The target was an RNA-binding protein from Paracoccaceae.

Target sequence: MAETPEPQALRLDKWLFHIRAFKTRGLAAARIEGGGVRVNGQPVRKPGRSIRPGDQITLSAKGQLRALRVIGLGVRRGPASEAQALYEDLDEG

Starting minibinder sequence: QEEEERERREIIAEFIEEAYYGNREIYIDVFIREIGPKISERTLRRSYREAADELLRRVPAKKRRSMRKVAEIMLKEIIENYRRYKRQ

Backbone model:
């Protein structure tokens, strides 16, 4: 079978879902609309904001702050190992 | 069946937790769109109550009262909007 090509840009809410930051895409969208996400230092409230590899995402969720670098966009919400390959943690956990 | 119900409870718990740390009104709207059409009001109430109980057992004791309040307010608003939605 041929692999589906990875897109060059992806909606922020879908990417957060792909990396398993949220259990549903709707929850990701709600967090973005609610003012907990920054892209390259700027607050973003539009779940459809396009992001690309190299972008820096700051996410406030569940009382924790995470800074992430976008490594890949993914073609689906896969298992945890696939999701972890899509980002790099910028703040040491 | 049981696996689907457990997943639903986990999703509901995440909604409550996110509403607690964020803007409750946005999460209620998303909840209605994602969960509401898929189950009856009776199942919604049961699943929500079970999910809230499970969540509260694992959160720090100092946050339980306030998180329970958010969960209770959220359910009341969810049910009110769910009934309004069904009448259309």

All structures and effects described here were predicted by computation, and none was verified by measurement.

## Variant 1: Y27F

Introducing Y27F into the binder greatly raised its predicted affinity for the target. The tyrosine, on binder helix 2, had rested against target L27 and A30. Phenylalanine kept those contacts and also reached target R31, while binder E18 lost touch with target L27. Since the edit removed only a hydroxyl group, this largely nonpolar patch probably accommodated a plain ring more readily than a polar one. The variant became the baseline.

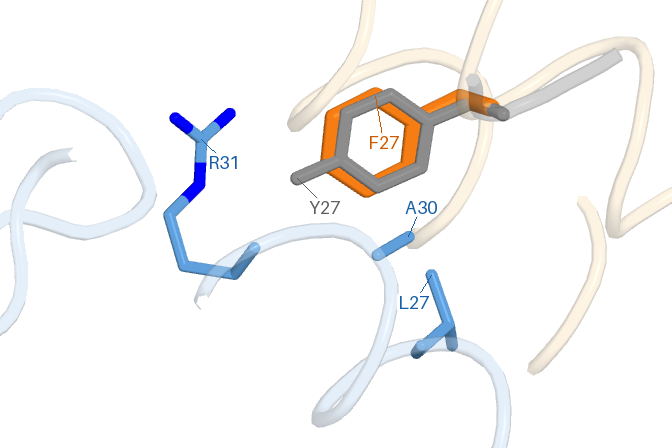
Y27F beside target L27, A30 and R31, with the old side chain in gray, the new one in orange and target residues in blue. Each close-up shows one of several predicted models, with close polar atoms joined by dashes; the text follows the consensus of the predictions, so the two can differ.

## Variant 2: I11Q

For the I11Q variant, the computed strength of binding shrank sharply. On binder helix 1, isoleucine had lain against target K23 and T24; with glutamine, the binder could not be placed reliably on the target. The carbon-rich parts of lysine and threonine likely suited a hydrocarbon neighbor better than an amide. I11 was retained.

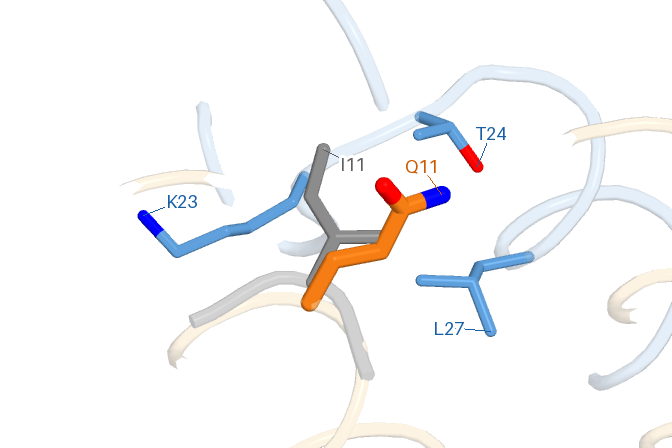
I11Q with target K23, T24 and L27.

## Variant 3: F27V

F27V, applied to this binder, yielded predicted binding equivalent to the baseline. Where phenylalanine had covered target L27, A30 and R31, valine only grazed A30. Binder E18 gained contact with target F22 and L27 but lost hydrogen bonds to target R31 and K62, and binder E17 parted from K62. An aromatic ring thus seemed dispensable, perhaps because the rearrangement compensated for it. The baseline kept F27.

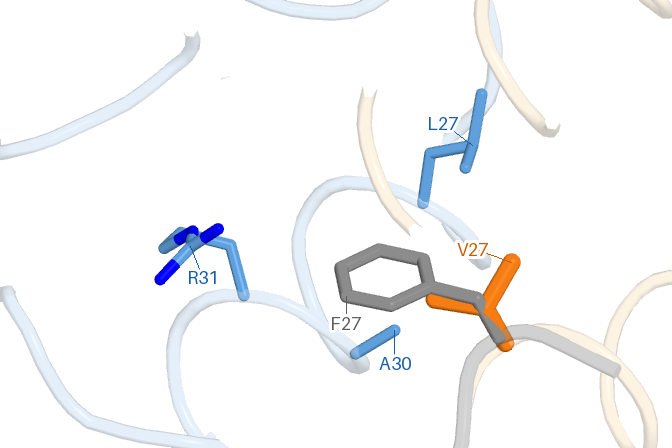
F27V with target L27, A30 and R31.

## Variant 4: F15D

Introducing F15D greatly lowered the modelled affinity. F15, on binder helix 1, had made a hydrophobic contact with target L27, and the aspartate variant had no dependable bound arrangement. Burying a carboxylate against leucine would strip away its water without supplying a polar partner, a plausible source of the loss. The edit was discarded.

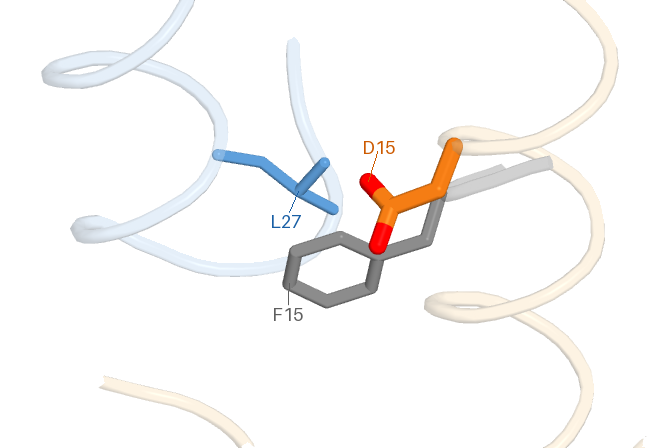
F15D laid onto the earlier design's pose, beside target L27.

## Variant 5: F27H

For the F27H variant, predicted binding weakened severely. Phenylalanine had sat against target L27, A30 and R31, whereas histidine left the binder's placement uncertain. Phenylalanine and valine had both fared well here, and tyrosine and histidine poorly, suggesting that the patch favored nonpolar character over ring shape. F27 stayed.

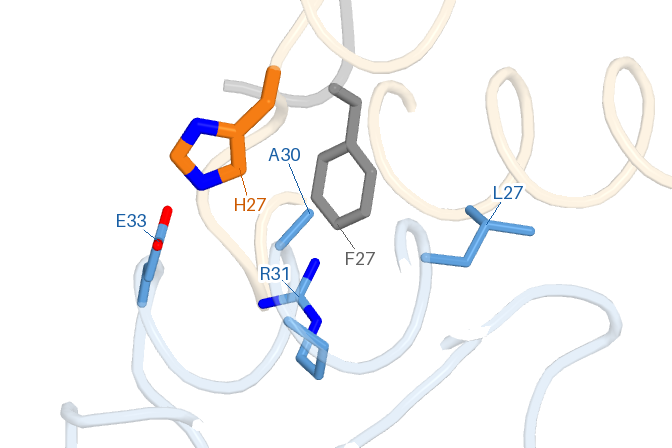
F27H laid onto the earlier design's pose, with target L27, A30, R31 and E33.

## Variant 6: V30A

V30A yielded a binder predicted to hold the target more tightly. Valine, on binder helix 2, had leaned on target G26, while alanine only brushed target G26 and A30. Binder N23 gained a hydrogen bond to target R31, and binder E34 lost its bond to the backbone of target G26. The benefit may have come from the new bond, or from replacing a β-branched residue with one better suited to a helix. The baseline became Y27F/V30A.

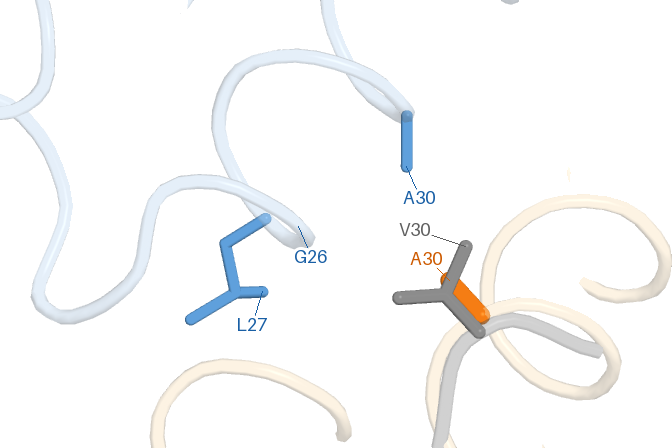
V30A with target G26, L27 and A30.

## Variant 7: E34D

Introducing E34D into the binder lowered its expected affinity. The glutamate, on helix 2, had both hydrogen-bonded to target T24 and nestled against it. Aspartate preserved the charge and the bond but lost the close fit, so glutamate's extra methylene appeared to supply useful reach and surface. E34 was kept.

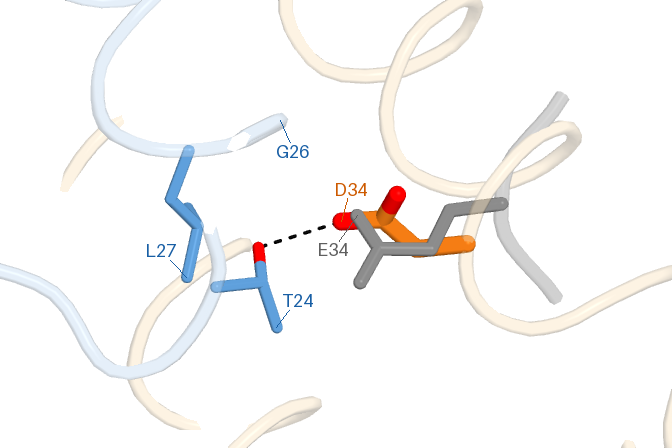
E34D with target T24, G26 and L27.

## Variant 8: E25R

For the E25R variant, the predicted strength of binding persisted. Neither side chain at this position on binder helix 2 engaged the target consistently, which probably explained why even a charge reversal was tolerated. The baseline was unchanged.

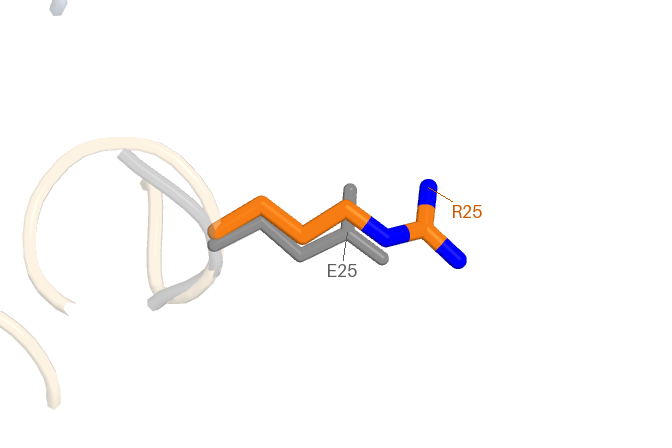
E25R, with no target residue near enough to be drawn.

## Variant 9: F15A

F15A yielded a far looser binder in the prediction. Without the ring that had met target L27, no trustworthy complex emerged. Unlike aspartate, alanine brought no charge and generally favors helices, so loss of the large hydrophobic side chain seemed enough to explain both results. Binder F15 remained.

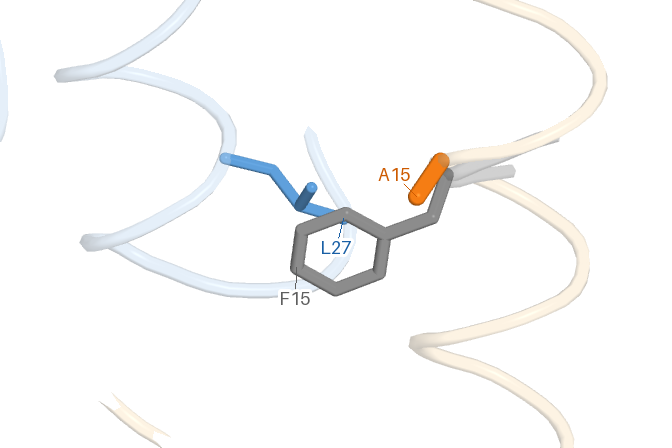
F15A beside target L27.

## Variant 10: D29K

Introducing D29K kept the computed affinity about where it was. Although position 29 adjoined the binder's A30 on helix 2, neither aspartate nor lysine made lasting contact with the target, and its charge seemed to matter little. The edit was not carried forward.

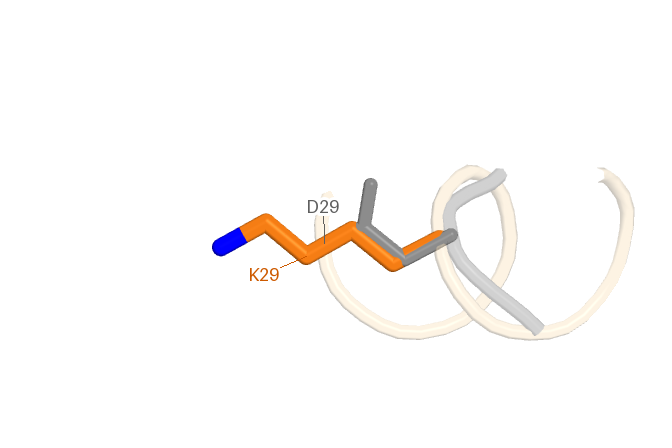
D29K, with no target residue close enough to show.

## Variant 11: I26L

For the I26L variant, modelled binding held steady. On binder helix 2, isoleucine had touched target A30, and leucine met target E33 instead. The isomers differ in branching but are similarly hydrophobic, and they apparently offered contacts of comparable worth. The baseline kept I26.

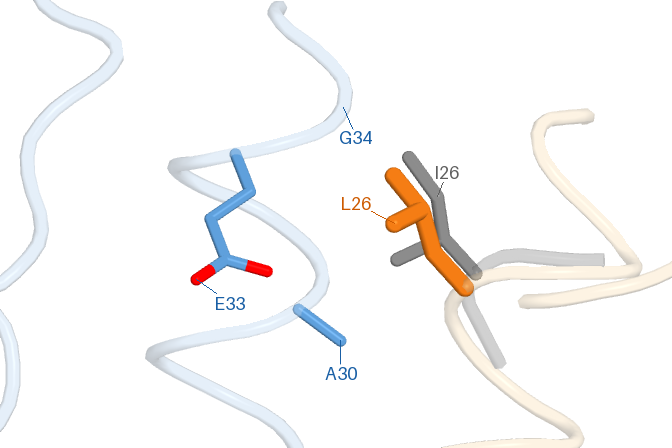
I26L with target A30, E33 and G34.

## Variant 12: S66G

S66G yielded a binder predicted to match the baseline. The position lay on binder helix 4 and had no persistent target contact before or after the edit. Glycine can destabilize a helix, but no such cost showed in this outcome. S66 stayed.

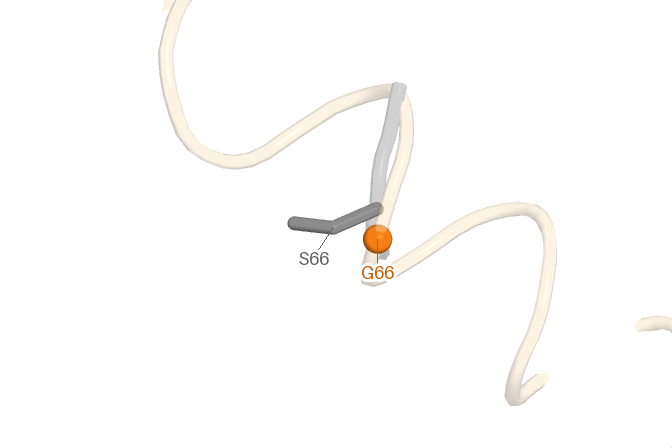
S66G, with no target residue within drawing range.

## Variant 13: R87A

Introducing R87A left the predicted affinity essentially unchanged. Near the binder's C-terminus on helix 4, neither arginine nor alanine had a regular partner on the target, so the long cationic side chain probably added little to recognition. The edit was not adopted.

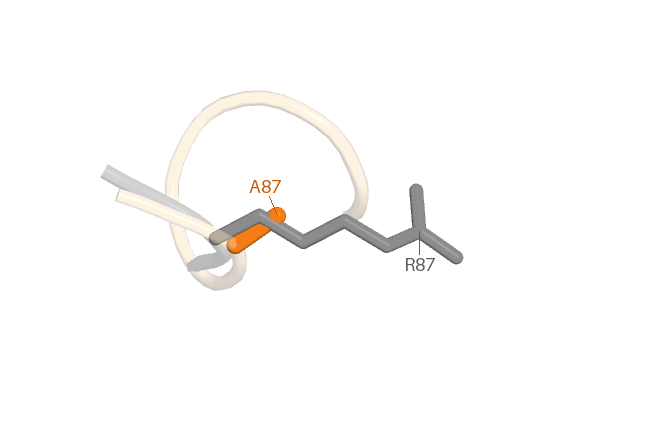
R87A, with no target residue near enough to appear.

## Variant 14: A30Y

For the A30Y variant, the computed strength of binding persisted. The binder's alanine had only skimmed the target, whereas tyrosine spread over target G26, A29, A30 and E33 and hydrogen-bonded to E33. Binder N23, however, lost its hydrogen bond to target R31, which may have offset the gain. That so large a residue was tolerated also suggested that valine's drawback had been its branching or fit more than its bulk. Alanine was retained.

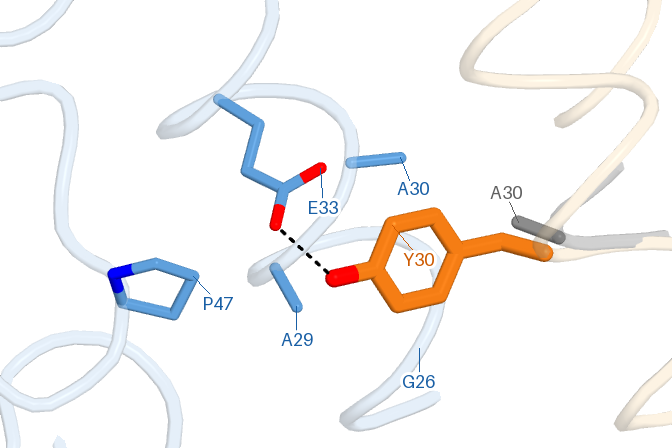
A30Y with target G26, A29, A30, E33 and P47.

## Variant 15: E18Y

E18Y, applied to this binder, yielded predicted binding on a par with the baseline. The glutamate, on helix 1, had formed a salt bridge with target R31 and touched target A61. Tyrosine gave up the bridge and settled against target F22, L27, R31, A61 and K62. Nearby, binder E17 gained a salt bridge to target K62, while binder E14 lost its snug fit with that lysine and its hydrogen bond to the backbone of target K23. Gains and losses apparently cancelled, and E18 was kept.

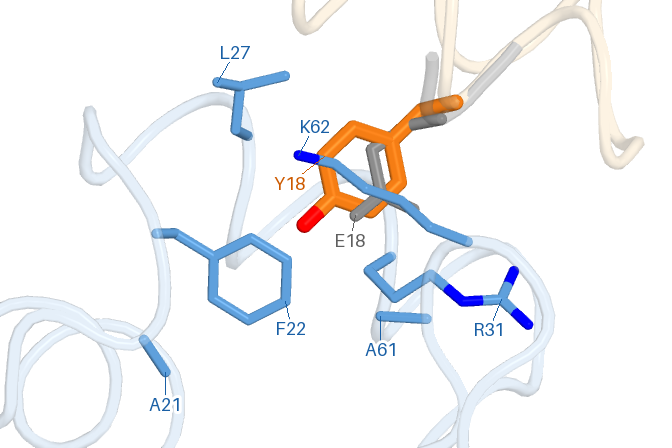
E18Y with target A21, F22, L27, R31, A61 and K62.

## Variant 16: I11R

Introducing I11R into the binder steeply lowered its predicted affinity. Arginine still reached target T24 but lost isoleucine's contact with target K23. Repulsion from that lysine may have contributed, although neutral glutamine had also fared badly. The simpler inference was that this position needed a nonpolar side chain. I11 remained in the baseline.

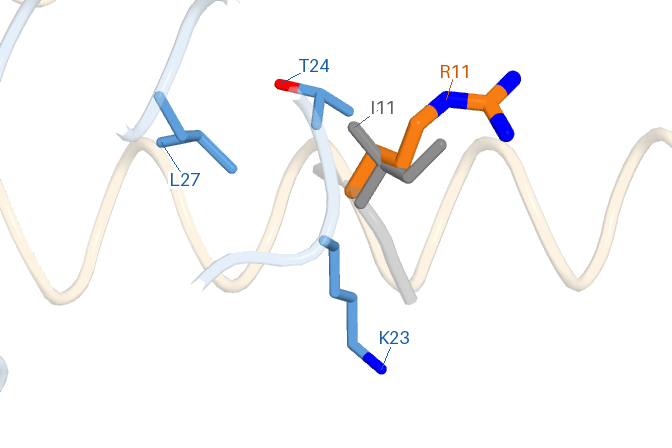
I11R with target K23, T24 and L27.

## Variant 17: E34I

For the E34I variant, the modelled strength of binding shrank greatly. Isoleucine touched target G26 but gave up glutamate's hydrogen bond and close contact with target T24. Aspartate had kept the bond and suffered less, which pointed to a need for both a hydrogen-bonding group and sufficient length. The edit was discarded.

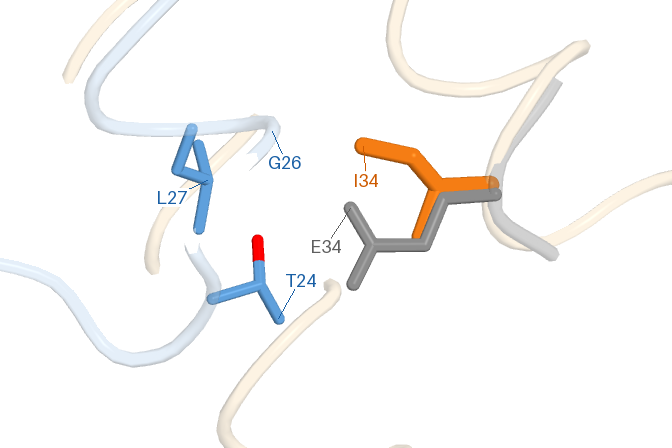
E34I with target T24, G26 and L27.

## Variant 18: Y21E

Y21E yielded a binder expected to hold the target more loosely. The tyrosine, on binder helix 1, had lain across target K62 and G63. Glutamate made only glancing contact with target R31, K62 and G63, and binder N23 lost its hydrogen bond to R31. Despite the nearby positive charges, no salt bridge appeared, and a broad ring probably covered this loop better than a flexible acid. Y21 was retained.

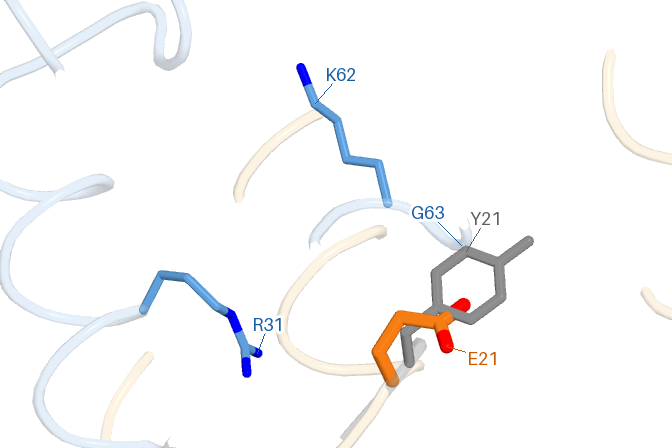
Y21E with target R31, K62 and G63.

## The resulting design

The best design overall carried Y27F/V30A. It was predicted to bind far better than the starting design, and its interface was modelled with confidence.

Final sequence: QEEEERERREIIAEFIEEAYYGNREIFIDAFIREIGPKISERTLRRSYREAADELLRRVPAKKRRSMRKVAEIMLKEIIENYRRYKRQ

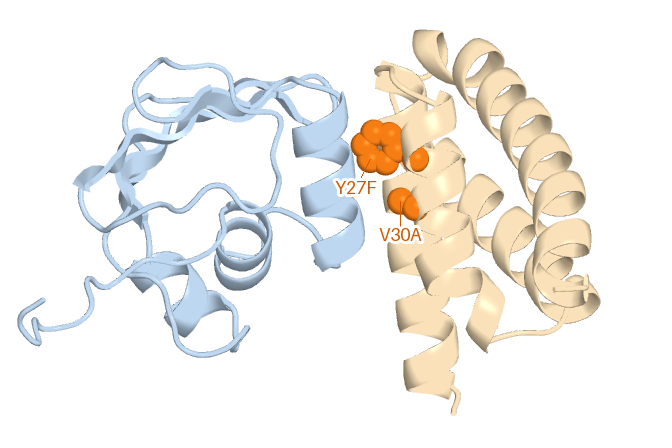
The whole final complex, with the target in pale blue, the binder in pale orange and the side chains changed by Y27F/V30A as orange spheres.

## What the target favored

The predictions favored hydrophobic binder side chains facing the target's stretch from K23 to R31: isoleucine at position 11 against target K23 and T24, phenylalanine at 15 against target L27, and phenylalanine or valine at 27 beside target A30. Around these, they favored binder E34, which both bonded to and rested on target T24, and binder Y21 over target K62 and G63. At binder position 30, alanine outperformed valine, and tyrosine served about as well as alanine.

Polar contacts completed the modelled interface. Binder E10, E14 and E18 formed salt bridges with target K23, K62 and R31, respectively, and binder N23 hydrogen-bonded to target R31 and the backbone of target G34. Of these binder residues only E18 was edited, and it tolerated tyrosine. Binder position 26 accepted leucine, and edits away from the interface at 25, 29, 66 and 87 made little difference.

The predictions argued against polar or charged residues at binder positions 11, 15 and 27, a small side chain at 15, a shorter or nonpolar one at 34, and an acid at 21. Broader contact alone brought no predicted gain where it displaced existing polar bonds.